Student: What are the two chains, and how does the starting design sit?

The target, an archaeal DUF424 domain-containing protein: MYLKIHKKQGEAVVAACDRELLGKTLSEGEMEFEVLEKFYGGDLADISRLPAVICEATIANLIGNKVVEKAVEGGFVEKDKIIEIAGVKHAQVIVI

The starting design, an 89-residue minibinder: RKIVTILPAPPPLRSMDELKEEIKRLFRELPDAPPLREEFIRLVKDEEKFDASELTDIRKRLVRISDSPLAERILSYMNSLFAAYIIEQ

Predicted complex (target, then binder):
């Protein structure tokens, strides 16, 4: 997965995407999701790191079937809180 | 610490100004949150003084007082607002 951690003013925003998605635009009807390199274009990391990274975040923004399914498996994402754009899962997590 | 999944608002990502106005509008519809709306308005009034810790506090308080679909939509837009802020830096 691509993984970027945005640290600003006490926020730790995790942007994680499946490797194949970086720089792509997902389109379905009026929905258009840009997997922006500025936001997601961090380090290439093993997906096994995702649970620990989410636990240290304040917000996690996840795009991709593999990253979202890993987050579901870890108990961070509920299945009924997932949207799909062009067959690709998207989820948001808040850590309080 | 508590982990909360929220249902994302459908894309595309709105502009920062559009997100600010939509969040203010949705807060009007949430009867238990007038203080949070006023705090949000003050927070976003001056873009150069945007304090992410204040946004975090508003999000935490919103989660505690409501789990309605309306509050969930506000939370998703607030996350999008911060993402747009990061991207524009």
């Amino acid at each position: 997965m691509y993984l970027k951690i945005h640290k600003k003013q006490g926020e730790a925003v995790v942007a994680a995407c499946d490797r194949e998605l970086l720089g792509k635009t997902l389109s379905e009807g009026e929905m258009e999701f840009e997997v922006l390199e500025k936001f997601y274009g961090g380090d290439l990391a093993d997906i096994s790191r995702l649970p620990a990274v989410i636990c240290e975040a304040t917000i996690a923004n996840l795009i991709g079937n593999k990253v979202v399914e890993k987050a579901v498996e870890g108990g961070f994402v509920e299945k009924d809180k997932i949207i799909e754009i062009a067959g690709v899962k998207h989820a948001q997590v808040i850590v309080i | 610490r508590k982990i909360v999944t929220i249902l994302p608002a459908p894309p595309p990502l709105r502009s920062m100004d559009e997100l600010k106005e939509e969040i203010k509008r949705l807060f009007r519809e949430l009867p238990d949150a007038p203080p949070l709306r006023e705090e949000f308005i003050r927070l976003v009034k001056d873009e150069e003084k945007f304090d992410a810790s204040e946004l975090t506090d508003i999000r935490k308080r919103l989660v505690r007082i409501s789990d309605s679909p309306l509050a969930e939509r506000i939370l998703s837009y607030m996350n999008s607002l911060f993402a747009a802020y990061i991207i524009e830096q």

Tutor: Every structure and outcome here is a computational prediction, with no assay behind it. The binder's first strand pairs with a target strand, through backbone hydrogen bonds from Lys2, Val4 and Ile6 to the target's Ile96, Ile94 and Gln92. A proline-rich loop follows, reaching the target's Ile83 and Met31. The binder's third and fourth helices cover the target's Glu11, Val13, Phe39, Ile59 and Ile94. Each step is compared with the incumbent, the best design so far.

Student: The first mutation is E72K. Glu72, in the binder's fourth helix, forms a salt bridge with the target's Lys81. Is the variant predicted to outperform the incumbent?

Tutor: No, it underperforms and is dropped. Lys72 finds no lasting contact. The mutation puts a positive charge near the target's lysine, so repulsion is a plausible cause.

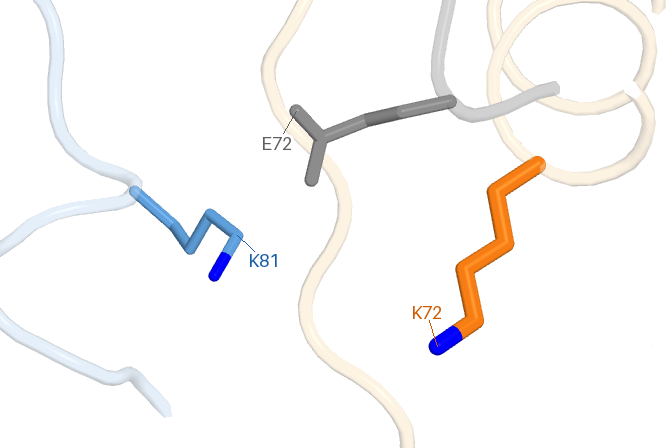
E72K beside the target's Lys81, with the old side chain gray, the new one orange and target residues blue. Dashes in these pictures mark polar contacts in a single prediction; the text follows the consensus of the predictions, so the two can differ.

Student: Next come A52E and Y85F together. Ala52, in the third helix, touches the target's Gln9 and Glu11 and hydrogen-bonds to Gln9 through its backbone. Tyr85, in the fourth, has no regular contact. Is predicted binding unchanged?

Tutor: No, it goes down, so neither is kept. Glu52 lies against the target's Lys8 instead, Phe85 only grazes that lysine, and the binder's Arg59 loses its salt bridge to Glu11. A new acid near Glu11 may be unwelcome, but the two effects cannot be separated.

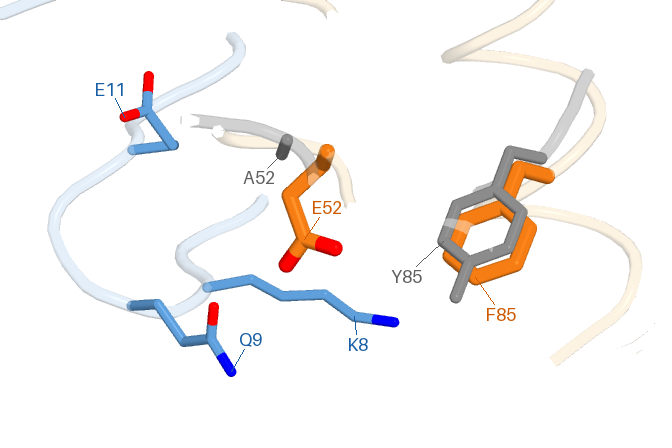
A52E and Y85F with the target's Lys8, Gln9 and Glu11.

Student: K2R and T5S both sit in the binder's first strand. Lys2 pairs with the target's Ile96, while Thr5 hydrogen-bonds to the backbone of Phe76 and Glu78 and touches Val77 and Lys81. Do they cost us any predicted binding?

Tutor: No, the design gains binding, and both go into a new incumbent. Arg2 keeps the pairing and also rests against Ile96. Ser5 retains threonine's contacts except the Phe76 bond. The added packing may help, or the smaller side chain may fit more easily, but neither mutation is tested alone.

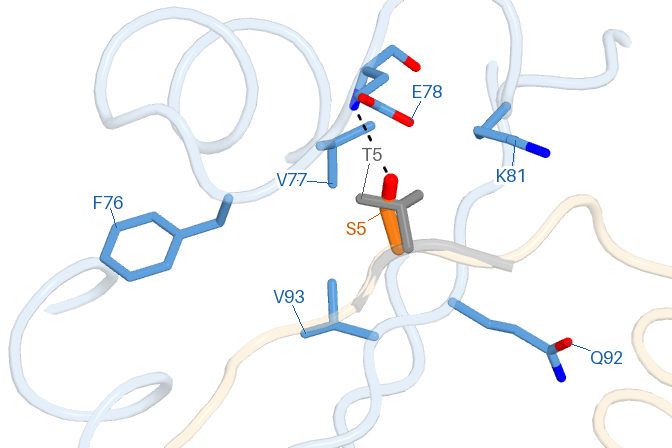
T5S among the target's Phe76, Val77, Glu78 and Lys81.

Student: Would E72P, replacing the binder glutamate that pairs with the target's Lys81, disrupt binding?

Tutor: Yes, the prediction is weaker binding, and Glu72 stays. Pro72 makes no stable contact with the target. Proline also lacks a backbone amide hydrogen and restricts the chain's angles, so it may disturb the fourth helix.

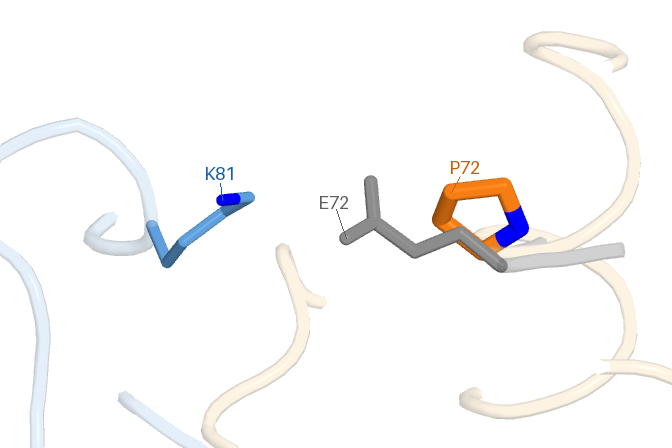
E72P near the target's Lys81.

Student: Leu7, in the loop after the binder's strand, lies against the target's Lys81 and Ile83. Is L7W predicted to be better, worse or the same?

Tutor: Worse, so it is set aside. Trp7 touches the same residues, but contacts shift around it: the binder's Ser5 leaves Lys81, and its Pro11 leaves Phe33. The large ring may displace the strand and loop without finding more surface.

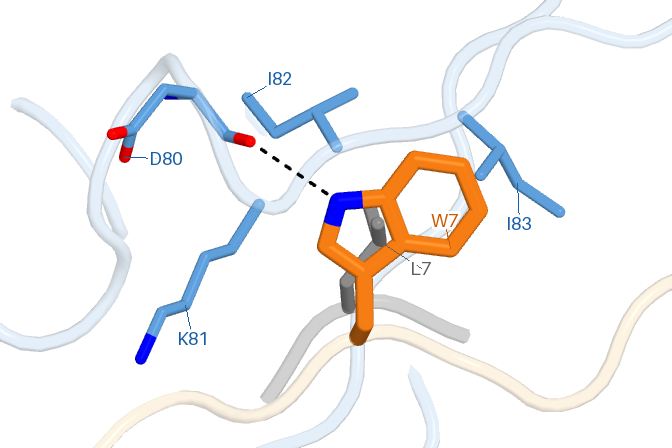
L7W against the target's Lys81 and Ile83.

Student: Ile86, late in the binder's fourth helix, touches the target's His6 and Val13. Which way does predicted affinity move with I86L?

Tutor: It stays about where it is, and the incumbent keeps isoleucine. Leu86 holds those contacts and reaches Lys8 too. Either branched hydrophobic side chain seems able to cover this patch.

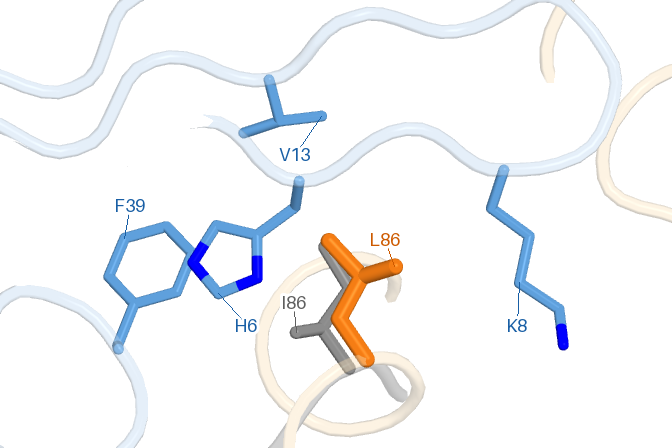
I86L with the target's His6, Lys8 and Val13.

Student: L7I changes the binder leucine resting on the target's Lys81 and Ile83. Does it outperform the incumbent?

Tutor: No, they are predicted to perform alike, so it is not adopted. Ile7 touches Lys81 but lets go of Ile83, which suggests that this position need not reach Ile83.

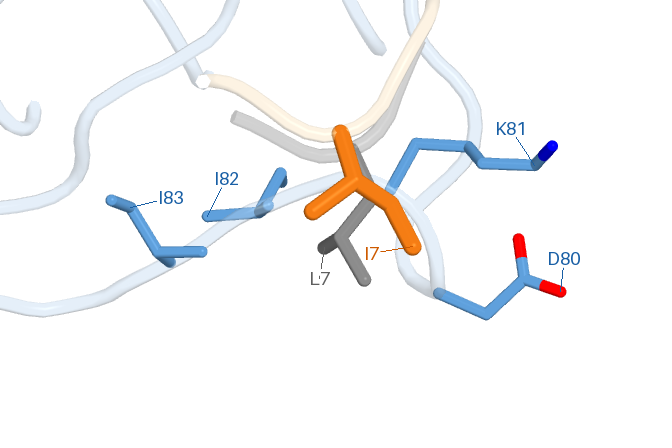
L7I near the target's Lys81 and Ile83.

Student: The binder's next loop residue, Pro8, nestles against the target's Ile83, His90, Ala91 and Gln92. Does P8N leave binding unchanged?

Tutor: No, computed binding falls, and the proline stays. Asn8 still touches Ile83 and hydrogen-bonds to the backbone of His90, but loses the rest of the packing. A polar bond apparently cannot replace the ring's close fit, and the loop may also become more flexible.

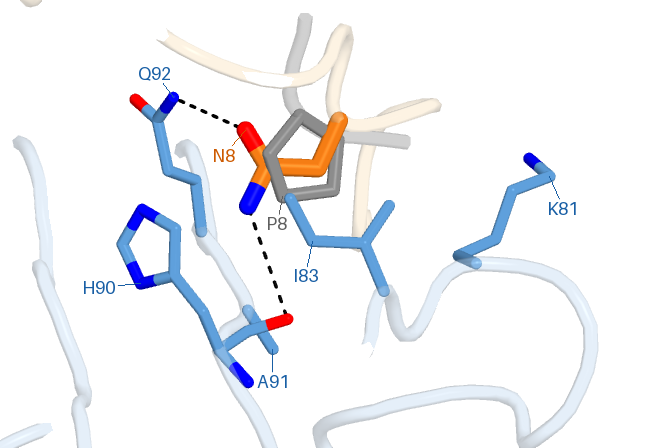
P8N among the target's Ile83, His90, Ala91 and Gln92.

Student: Asn79, midway along the binder's fourth helix, touches the target's Ile59. Does N79R cost us anything?

Tutor: Yes, a great deal of predicted binding is lost, and it is rejected. The complex cannot be modelled with confidence, so there are no new contacts to interpret. My inference is that a long, charged side chain has no room against the hydrophobic surface around Ile59 and Ile94.

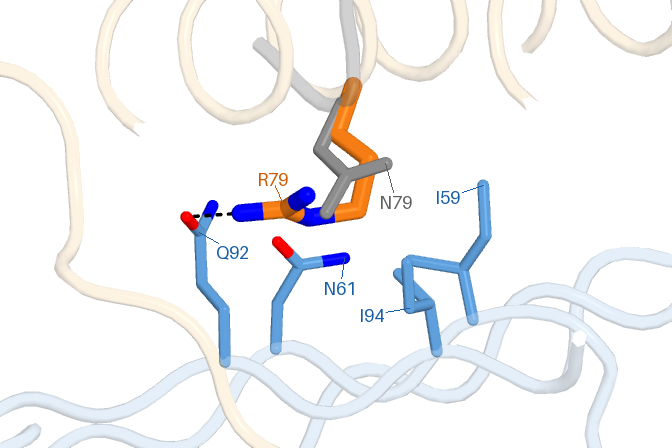
N79R with the target's Ile59, Asn61, Gln92 and Ile94.

Student: E72M again replaces the binder's salt-bridge partner for the target's Lys81. Would it disrupt binding?

Tutor: No, predicted binding looks essentially undisturbed, and the incumbent stands. Met72 has no persistent target contact, so the salt bridge appears dispensable. Methionine is neutral and comfortable in a helix, which suggests that lysine and proline suffer from problems of their own, probably charge and backbone geometry.

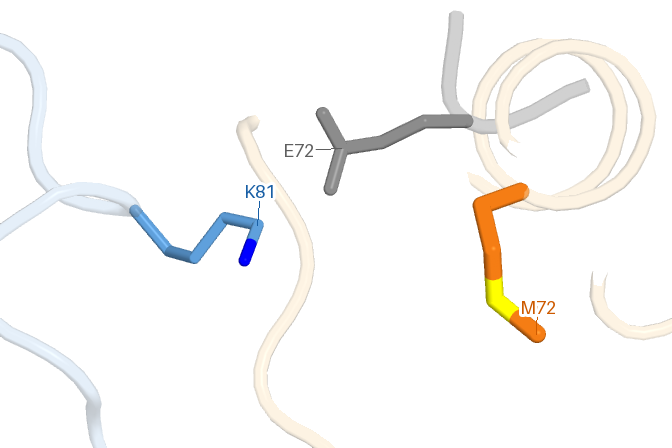
E72M near the target's Lys81.

Student: In the incumbent, the binder's Arg59, on the third helix, lies against the target's Ile59. Is R59F better, worse or the same?

Tutor: About the same in the prediction, so arginine remains. Phe59 covers the target's Ile59 and Ile94, while the binder's Thr56 and Phe82 lose contacts with Glu11. The ring suits those hydrophobic residues, but the losses may offset that.

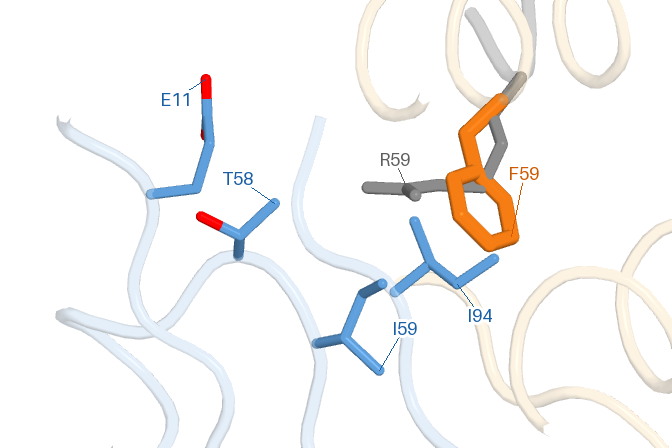
R59F with the target's Glu11, Thr58, Ile59 and Ile94.

Student: Thr56, in the same binder helix, touches and hydrogen-bonds to the target's Glu11. Which direction does affinity move with T56R?

Tutor: Upward, as computed, making this the incumbent. Arg56 lies along Glu11 and hydrogen-bonds to the backbone of Gly10, and the binder's Tyr85 gains a bond to Gln9. Longer reach may help, as may positive charge near the glutamate, though Arg56 shows no salt bridge here.

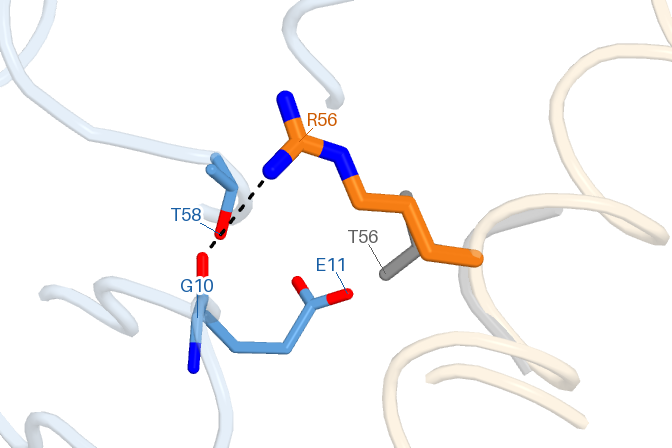
T56R beside the target's Gly10, Glu11 and Thr58.

Student: The binder's Leu7 now touches the target's Lys81, Ile82 and Ile83. Does the L7P variant outperform the incumbent?

Tutor: Yes, it is predicted to, and it takes over. Pro7 touches only Lys81, while the binder's Ser5 settles against Glu78. The contacts alone do not explain the gain. Proline may hold the loop in its bound shape, something leucine, isoleucine and tryptophan would do less well.

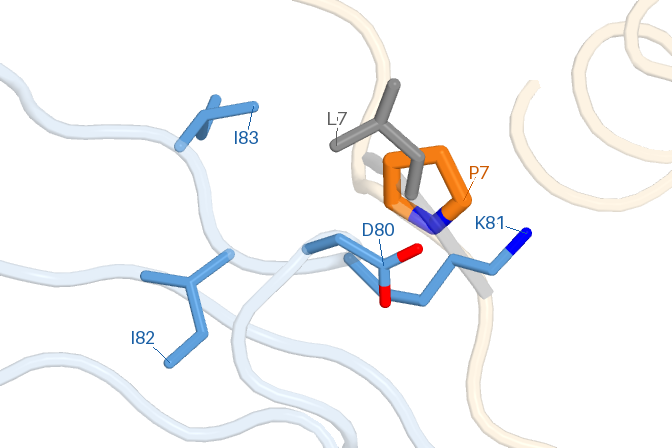
L7P near the target's Lys81, Ile82 and Ile83.

Student: R56H replaces the binder arginine that bonds to the target's Gly10 and lies along Glu11. Is binding unchanged?

Tutor: Yes, predicted binding is roughly level, and Arg56 is retained. His56 instead touches the target's Thr58 and hydrogen-bonds to the backbone of Val95. So arginine's charge does not seem essential. Both residues are longer than threonine and reach the target's backbone, which may be what counts.

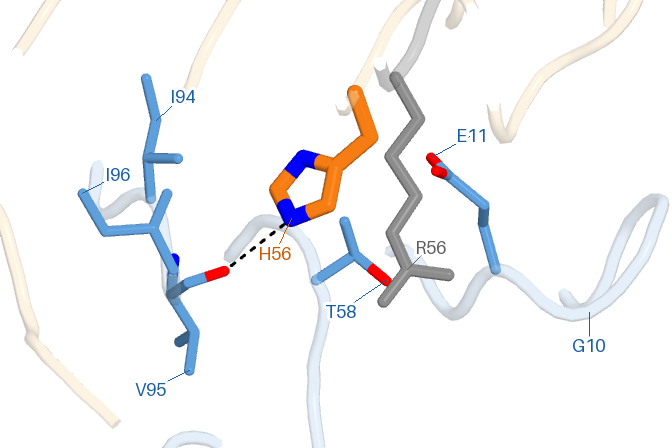
R56H with the target's Gly10, Glu11, Thr58 and Val95.

Student: Phe82, in the binder's fourth helix, covers the target's Lys8, Glu11 and Val13. Does F82L cost us anything?

Tutor: There is no clear cost; modelled binding holds, and phenylalanine stays. Leu82 gives up Lys8 but keeps Glu11 and Val13. Hydrophobic cover there seems sufficient without an aromatic ring.

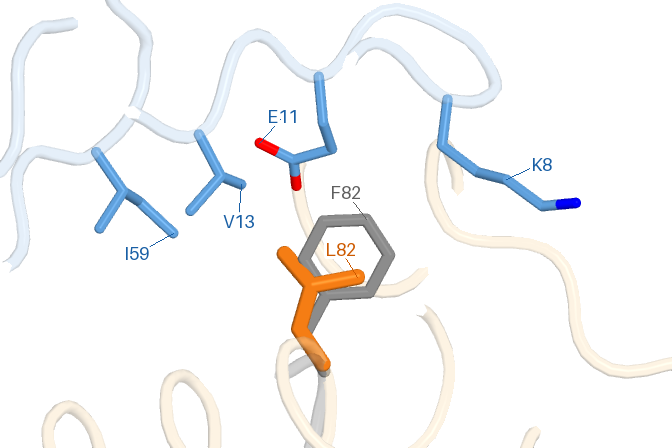
F82L with the target's Lys8, Glu11 and Val13.

Student: I3R and I6V come together in the binder's strand. Ile3 rests on the target's Phe76 and Val95, while Ile6 pairs with Gln92 and touches Ile94. Would they disrupt binding?

Tutor: Yes, predicted binding drops, and both are discarded. Val6 keeps isoleucine's contacts. Arg3 adds the target's Cys55 and Val93, but the binder's Arg1 loses its bond to the Cys55 backbone. Placing a charge on that hydrophobic patch could be costly, although the shorter valine may contribute too.

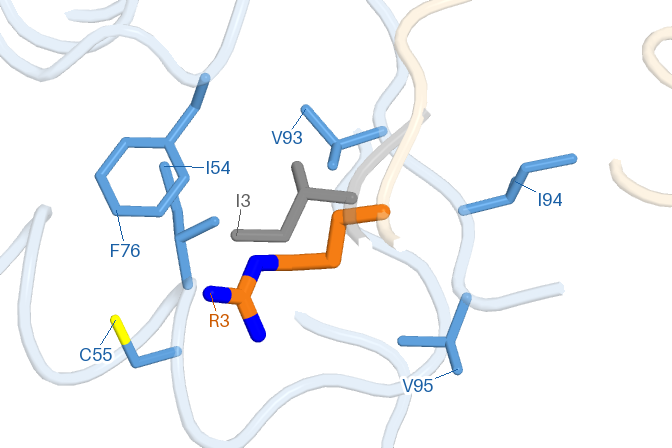
I3R among the target's Cys55, Phe76, Val93 and Val95.

Student: Which design is best overall?

Tutor: The one carrying K2R, T5S, L7P and T56R. It is predicted to bind far better than the start, with a confidently modelled interface.

Its sequence: RRIVSIPPAPPPLRSMDELKEEIKRLFRELPDAPPLREEFIRLVKDEEKFDASELRDIRKRLVRISDSPLAERILSYMNSLFAAYIIEQ

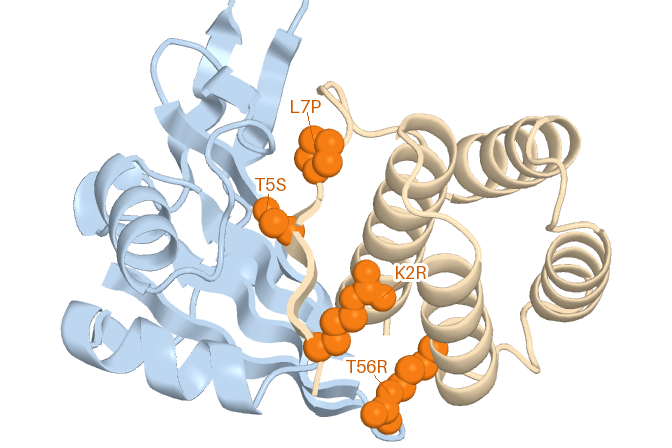
The final complex, with the target pale blue, the binder pale orange and side chains that differ from the start as orange spheres.

Student: So what does this target want from a binder?

Tutor: The predictions favor a strand paired with the target's Gln92, Ile94 and Ile96, with binder Ile3 on the Phe76 and Val95 patch, and Arg2 and Ser5 as a pair. In the following loop they favor proline at binder positions 7 and 8, the latter fitted against the target's Ile83 and His90.

On the binder's helices, position 56 does well with a side chain that can reach the target's backbone, either arginine or histidine. Position 59 accepts arginine or phenylalanine. Positions 82 and 86 cover the target's Val13 with hydrophobic side chains, and leucine serves at either. Position 79 is best left as the compact asparagine, and position 72 takes glutamate or methionine.

The predictions argue most strongly against arginine at binder position 79, and also against lysine or proline at 72, tryptophan at 7 and asparagine at 8. Glutamate at 52 and arginine at 3 are suspect, though each is seen only alongside another mutation.